Biochemist: The target is alkylmercury lyase from Pseudomonadota, and the starting design is a 73-residue minibinder.

Target: MKLAPYILERLTSVNRTNGTADLLVPLLRELAKGRPVSRTTLAGILDWPAERVAAVLEQATSTEYDKDGNIIGYGLTLRETSYVFEIDDRRLYAWCALDTLIFPALIGRTARVSSHCAATGAPVSLTVSPSEIQAVEPAGMAVSLVLPQEAADVRQSFCSGTVANSRW

Starting design: PKYRLKELKRIEAGNDTPFIYVILDENGNVVGVALVLIREEDGKEIPAAGTLGKIDDPTIAEKAIKKALEALN

Modelled complex:
Amino acid sequence: MKLAPYILERLTSVNRTNGTADLLVPLLRELAKGRPVSRTTLAGILDWPAERVAAVLEQATSTEYDKDGNIIGYGLTLRETSYVFEIDDRRLYAWCALDTLIFPALIGRTARVSSHCAATGAPVSLTVSPSEIQAVEPAGMAVSLVLPQEAADVRQSFCSGTVANSRW
Amino acid sequence: PKYRLKELKRIEAGNDTPFIYVILDENGNVVGVALVLIREEDGKEIPAAGTLGKIDDPTIAEKAIKKALEALN
């Protein structure tokens, strides 16, 4: 199994030198509010120059924008996908199954997650909180993940940037 | 900085055994997440781990691997 490059960006603390790790959680928390996030708003929250925000986001080639250039997706997305990620009464989405498991801890919110089994089409649902995963239906559902391909990457595993590298 | 790892409930991942850990600082604040995947090949456990978040500990992924291997026993 092989991890997607986009998850590599999201799973490595070494991005601290380029600012990606510092940007991730604040951006996820703003997206969780259910509205597009302007780069200006993000720069203000981070206390960064606008050019630094732009530089970090350019390295994340999968980032989604609306027509006005506002961020609508960075793992957590306002764009409809097969991975429903509901916080409070807001219906959001995720790029992949792994995101639905990881993001609640990062943003400090509980999500109701639903999707469909990739193999059978059957509905899948679960509740993911910052500290636990509950209410998995059907029981015993699994996620398909991609592992790092090289030994040098084993200690800091990563996922590819292709959508759908983790599925229920 | 001193970090703690708290395990989320396990999920299945094909031939891999996944562990997801919340990374907590000394005050109990969430600062990140660690994912550990353990693949069995030829009777050997081959771990891989990564972290996500603002974490100032280069060994945290190795700590997560050790914790995951202990939990398998």

How do they sit together?

Structural biologist: Every structure here is predicted, and every verdict on binding is computed from those structures, not measured. Binder strand residues Ile20, Val22, Val33 and Leu52 cover a hydrophobic helical patch made of target Leu24, Leu101, Ile102, Ala105 and Leu106. Binder Lys6 and Leu8 lie against target Ser131, and the loop after them reaches target Ile133 and Val143. Binder Lys54 forms a salt bridge with target Asp22. This design is our reference until a trial improves on it.

Biochemist: What does L52V do?

Structural biologist: Computed binding stays about level, so the reference stands. Binder Leu52 touches target Leu24 and Leu106. In a shifted pose, the shorter valine keeps Leu24 and meets target Phe158 instead of Leu106, perhaps an even trade of hydrophobic partners.

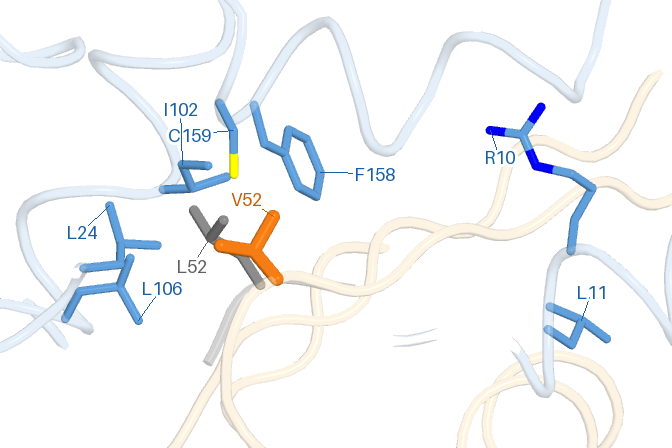
Binder L52V, with the old side chain in gray, the new one in orange, and target residues including Leu24, Leu106 and Phe158 in blue. In every panel, a dashed line is a polar contact in that particular model; a bond that most other predictions lack is treated as absent in the text.

Biochemist: And G53I together with E62P?

Structural biologist: The pair is expected to reduce affinity. Binder Gly53, in a loop, only grazes target Ala21, while binder Glu62, in the helix, has no stable partner. The variant cannot be placed reliably. Isoleucine might strain the loop or proline disrupt the helix, but this trial cannot separate them.

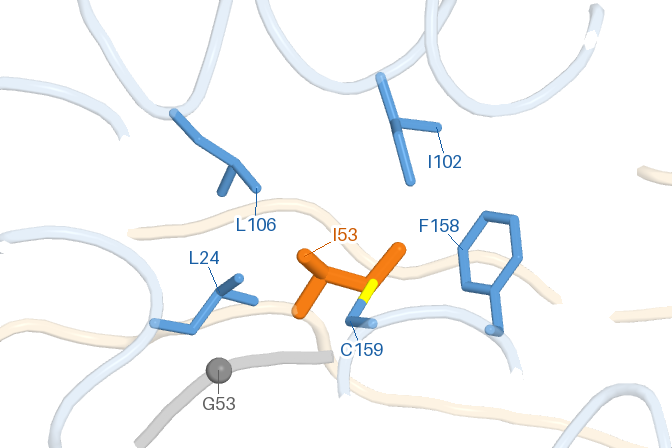
Binder G53I, shown with target Leu24, Ile102, Leu106 and Phe158.

Biochemist: How does E12M fare?

Structural biologist: Predicted affinity is essentially unchanged. Like the glutamate in this binder loop, methionine rests on target Ala142 and makes a backbone hydrogen bond with target Val143, although the pose moves. That bond needs no particular side chain, which may explain the tolerance.

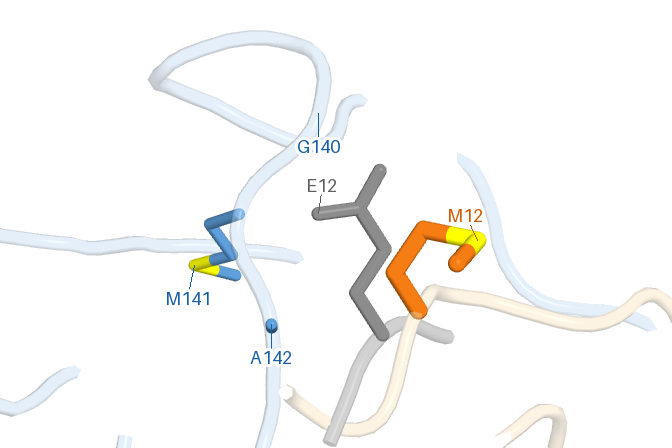
Binder E12M beside target Gly140, Met141 and Ala142.

Biochemist: What about V33F?

Structural biologist: Computed binding goes down sharply. Binder Val33 sits on the third strand against target Ile102 and Leu106, and with phenylalanine no dependable pose emerges. The ring is probably too large for the space between strand and helix.

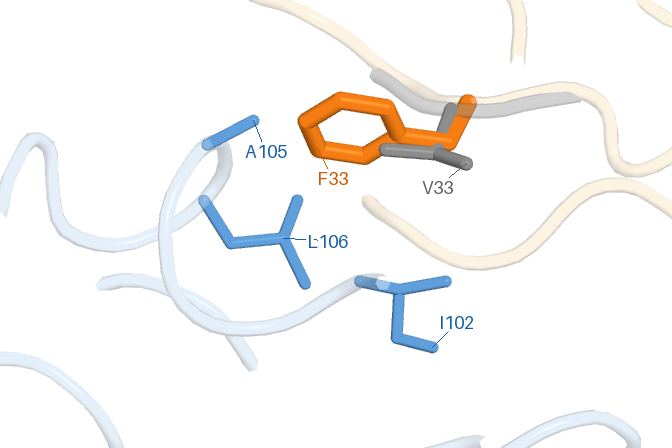
Binder V33F with target Ile102, Ala105 and Leu106.

Biochemist: Suppose I11V comes with A49I?

Structural biologist: Together they are expected to reduce affinity. Binder Ile11 reaches from its loop to target Leu101 and Ile133, whereas binder Ala49, on the fourth strand, makes no lasting contact. The variant's placement is uncertain, and neither replacement can be blamed alone.

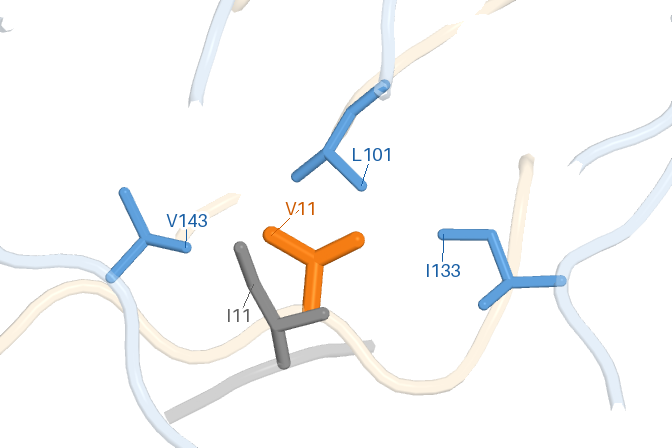
Binder I11V with target Leu101, Ile133 and Val143.

Biochemist: What happens with R39N?

Structural biologist: Computed binding goes down a long way. Binder Arg39, on the third strand, has no consistent target partner, and the asparagine variant gives no trustworthy pose. The contacts don't explain this loss.

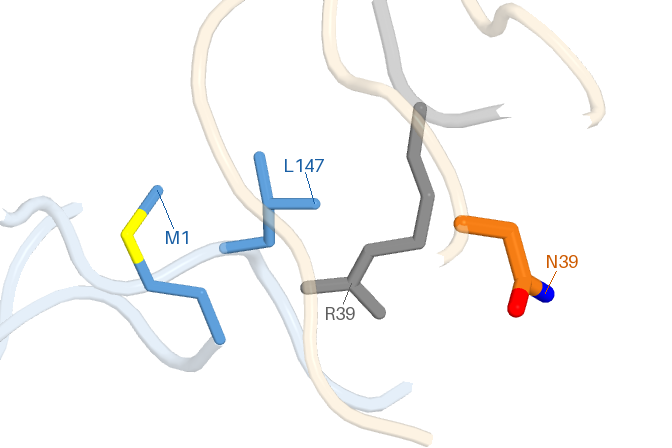
Binder R39N laid onto the earlier design's pose, with target Met1 and Leu147.

Biochemist: And V30F?

Structural biologist: It is expected to reduce affinity greatly. Binder Val30 lies in a loop against target Ala105, and the phenylalanine version finds no convincing arrangement. A small alanine lets a partner approach its helix closely, so there may be little room for a ring.

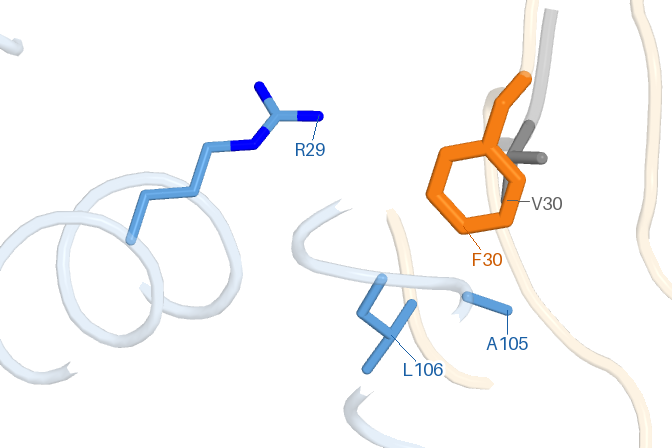
Binder V30F with target Arg29, Ala105 and Leu106.

Biochemist: What does I46Y do?

Structural biologist: Computed binding goes up, and this variant becomes the reference. Neither isoleucine nor tyrosine at this position on the binder's fourth strand holds a steady contact with the target, so the contacts offer no reason for the gain.

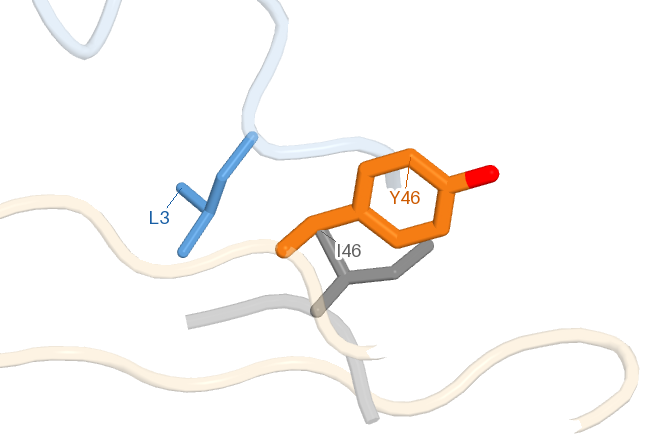
Binder I46Y with target Leu3.

Biochemist: With Tyr46 in the binder, what about I11S?

Structural biologist: That replacement is expected to enhance affinity, and it joins the reference. Binder Ile11 lies against target Ile133, whereas serine hydrogen-bonds to target Glu132. The pose shifts, with binder Lys9 gaining backbone hydrogen bonds to target Ser131 and Ile133, and binder Glu12 bonding to the backbone of target Ala135. Binder Val30 and Leu52 let go of target Ala105 and Leu24, respectively. Closer pairing along the target's strand plausibly outweighs that lost packing.

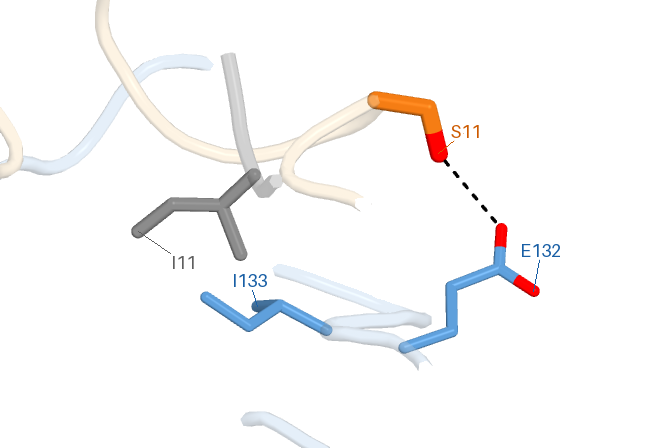
Binder I11S with target Glu132 and Ile133, the old binder laid onto the new pose.

Biochemist: How do E12K and P18L do together?

Structural biologist: Computed binding goes down steeply. In the reference, binder Glu12 touches target Gln134 and Val136 and hydrogen-bonds to the backbone of target Ala135 and Val136. Binder Pro18, on the second strand, brushes target Leu98 and Val143. The variant has no reliable pose, and the cause could be the charge reversal, the loss of proline's rigid ring, or both.

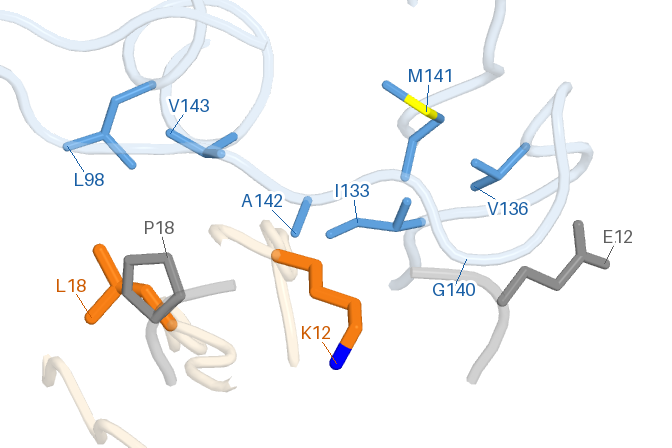
Binder E12K and P18L laid onto the earlier design's pose, with target residues including Leu98, Val136 and Val143.

Biochemist: And L52I with K54H?

Structural biologist: Predicted affinity holds about steady, and neither is kept. Binder Leu52 now rests on target Phe158, while isoleucine only skims target Asn15, Leu24 and Ile102. Binder Lys54 touches target Asp22 from its loop, and histidine keeps that contact while adding a hydrogen bond. A polar gain may offset looser packing.

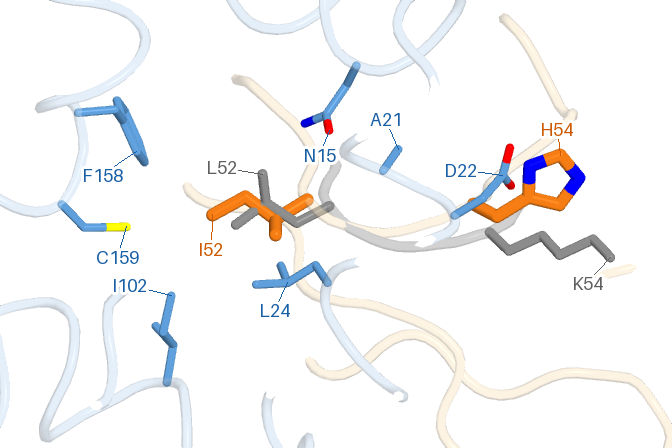
Binder L52I and K54H with target residues including Asp22, Leu24, Ile102 and Phe158.

Biochemist: What comes of A48M?

Structural biologist: There is little change in computed binding, so alanine stays. On the binder's fourth strand, Ala48 contacts the target's Leu8, while the longer methionine meets target Leu147 in a shifted pose. One hydrophobic contact seems to substitute for another.

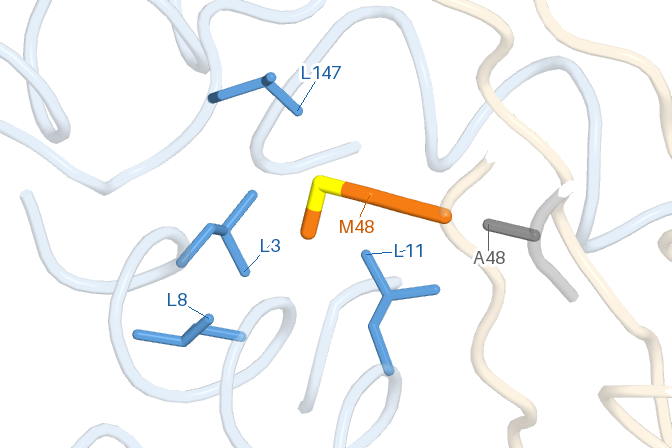
Binder A48M with target Leu3, Leu8, Leu11 and Leu147.

Biochemist: What about E41I plus G53D?

Structural biologist: This combination is expected to reduce affinity. Binder position 41, on the third strand, has no regular target contact either way. Binder Gly53 lightly touches target Ala21 and Leu24, and aspartate only grazes target Arg16 and Ala21. As the pose moves, binder Leu52 regains target Leu24, but binder Lys54 loses target Asp22. Both trials replacing Gly53 lose ground, so the loop may need glycine's flexibility, though each includes another replacement.

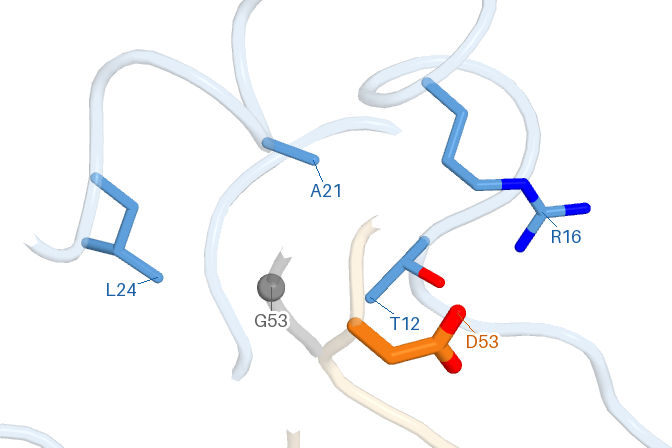
Binder G53D with target Thr12, Arg16, Ala21 and Leu24.

Biochemist: And K9A with E12K?

Structural biologist: Computed binding goes up, and both enter the reference. Binder Lys9 has backbone bonds to target Ser131 and Ile133, whereas alanine scarcely reaches Ile133. Binder Lys12 gives up glutamate's contacts with target Gln134 through Val136, and binder Gly14 loses its backbone bonds to target Gly140 and Met141.

In the new pose, however, binder Lys6 hydrogen-bonds to the backbone of target Ser131, binder Ser11 bonds to that of target Val143, and binder Ile20 gains target Leu98. This reseating may account for the gain, though neither replacement earns the credit alone. It also shows that lysine is acceptable at binder position 12 in at least one setting.

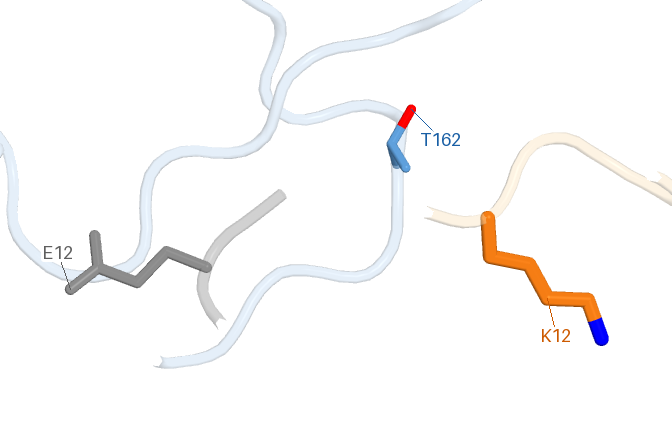
Binder E12K with target Thr162, the old binder laid onto the new pose.

Biochemist: What does V22N do from there?

Structural biologist: It is expected to reduce affinity severely. Binder Val22, on the second strand, leans on target Ser131, while asparagine hydrogen-bonds to the backbone of target Pro130. The binder shifts, and its Thr51 gains a bond to target Asn15, but its Lys6, Val30 and Leu52 lose target Ser131, Pro130 and Leu106, respectively. The new polar contacts apparently cannot repay those losses.

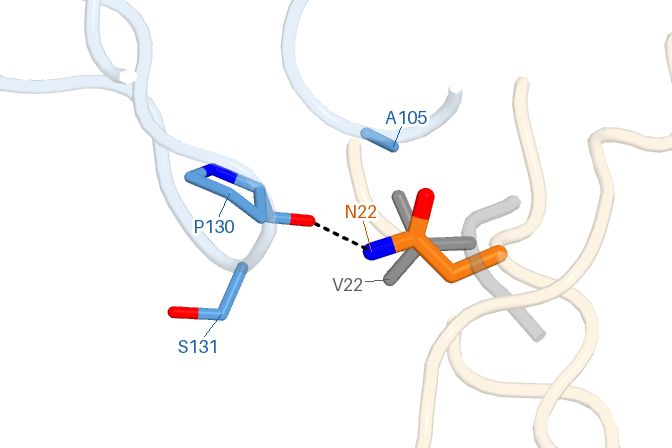
Binder V22N with target Ala105, Pro130 and Ser131.

Biochemist: How about A13F with I20M?

Structural biologist: Computed binding goes down by a wide margin. At binder loop position 13, alanine and phenylalanine both make only glancing contact around target Leu145. Binder Ile20 spans target Leu98, Leu101 and Ile102, but methionine, in an altered pose, misses Leu98. Branched isoleucine may fit this patch better than a flexible chain, although the phenylalanine could also contribute.

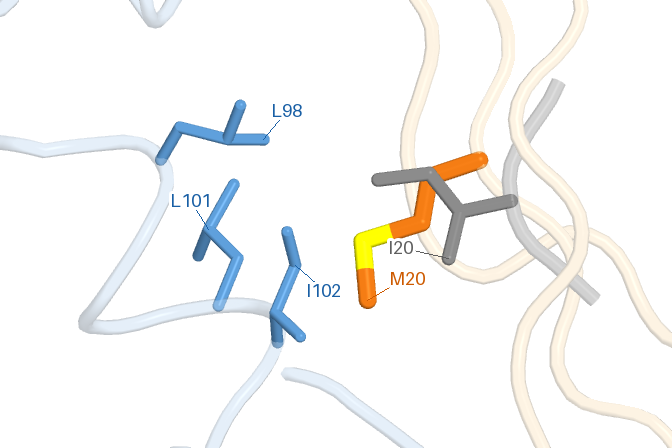
Binder I20M with target Leu98, Leu101 and Ile102.

Biochemist: And K6F?

Structural biologist: This replacement is expected to reduce affinity greatly. Binder Lys6, on the first strand, hydrogen-bonds to the backbone of target Ser131. Phenylalanine lies against that serine, but its ring cannot donate such a bond. The pose changes, binder Ser11 loses its bond to target Val143, and binder Val22 and Val30 leave target Ser131 and Pro130. The lysine probably helps hold this whole edge in position.

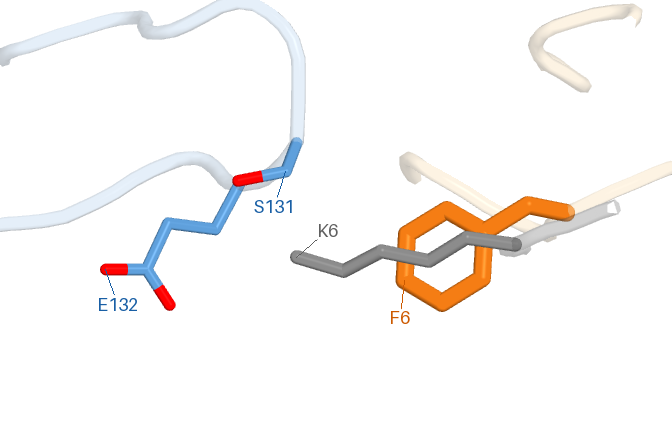
Binder K6F with target Ser131 and Glu132.

Biochemist: Which design ranks highest overall?

Structural biologist: The one carrying K9A, I11S, E12K and I46Y. Its modelled interface is confident, and its computed binding is far above that of the start.

Final design: PKYRLKELARSKAGNDTPFIYVILDENGNVVGVALVLIREEDGKEYPAAGTLGKIDDPTIAEKAIKKALEALN

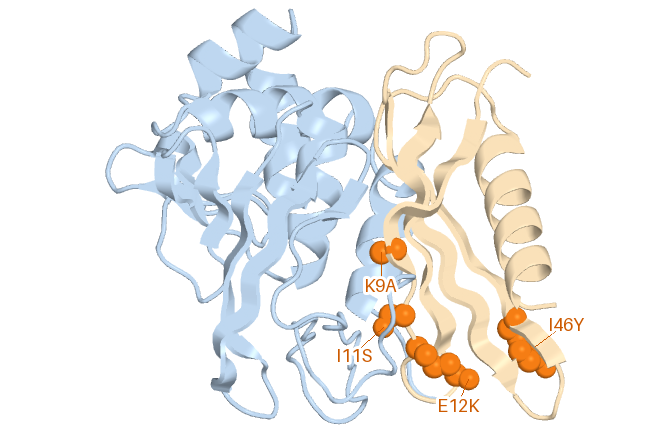
The whole final complex, with the target pale blue, the binder pale orange, and side chains that differ from the start as orange spheres.

Biochemist: So what does this target want from a binder?

Structural biologist: The predictions favor branched aliphatic side chains against its helices. Binder Ile20 covers target Leu98, Leu101 and Ile102, binder Val33 meets target Ile102 and Leu106, and binder Val30 meets target Ala105 and Pro130. Binder Leu35 extends the patch to target Leu11 and Leu98, and the more tolerant binder Leu52 touches target Leu106.

Around that core, they favor well-placed polar groups: binder Lys6 and Ser11 bonding to the target backbone at Ser131 and Val143, and binder Lys54 pairing with target Asp22. Binder Leu8, Pro18 and Val22 add nonpolar packing on the target's strand and loops. Binder Arg39 and Tyr46 are also preferred, for reasons the contacts leave open.

They disfavor phenylalanine at binder positions 6, 30 and 33, asparagine at 22 and 39, and, less certainly, replacing binder Pro18, Ile20 or Gly53. Extra bulk or a new hydrogen bond is best judged by what it does to the predicted fit of the whole interface.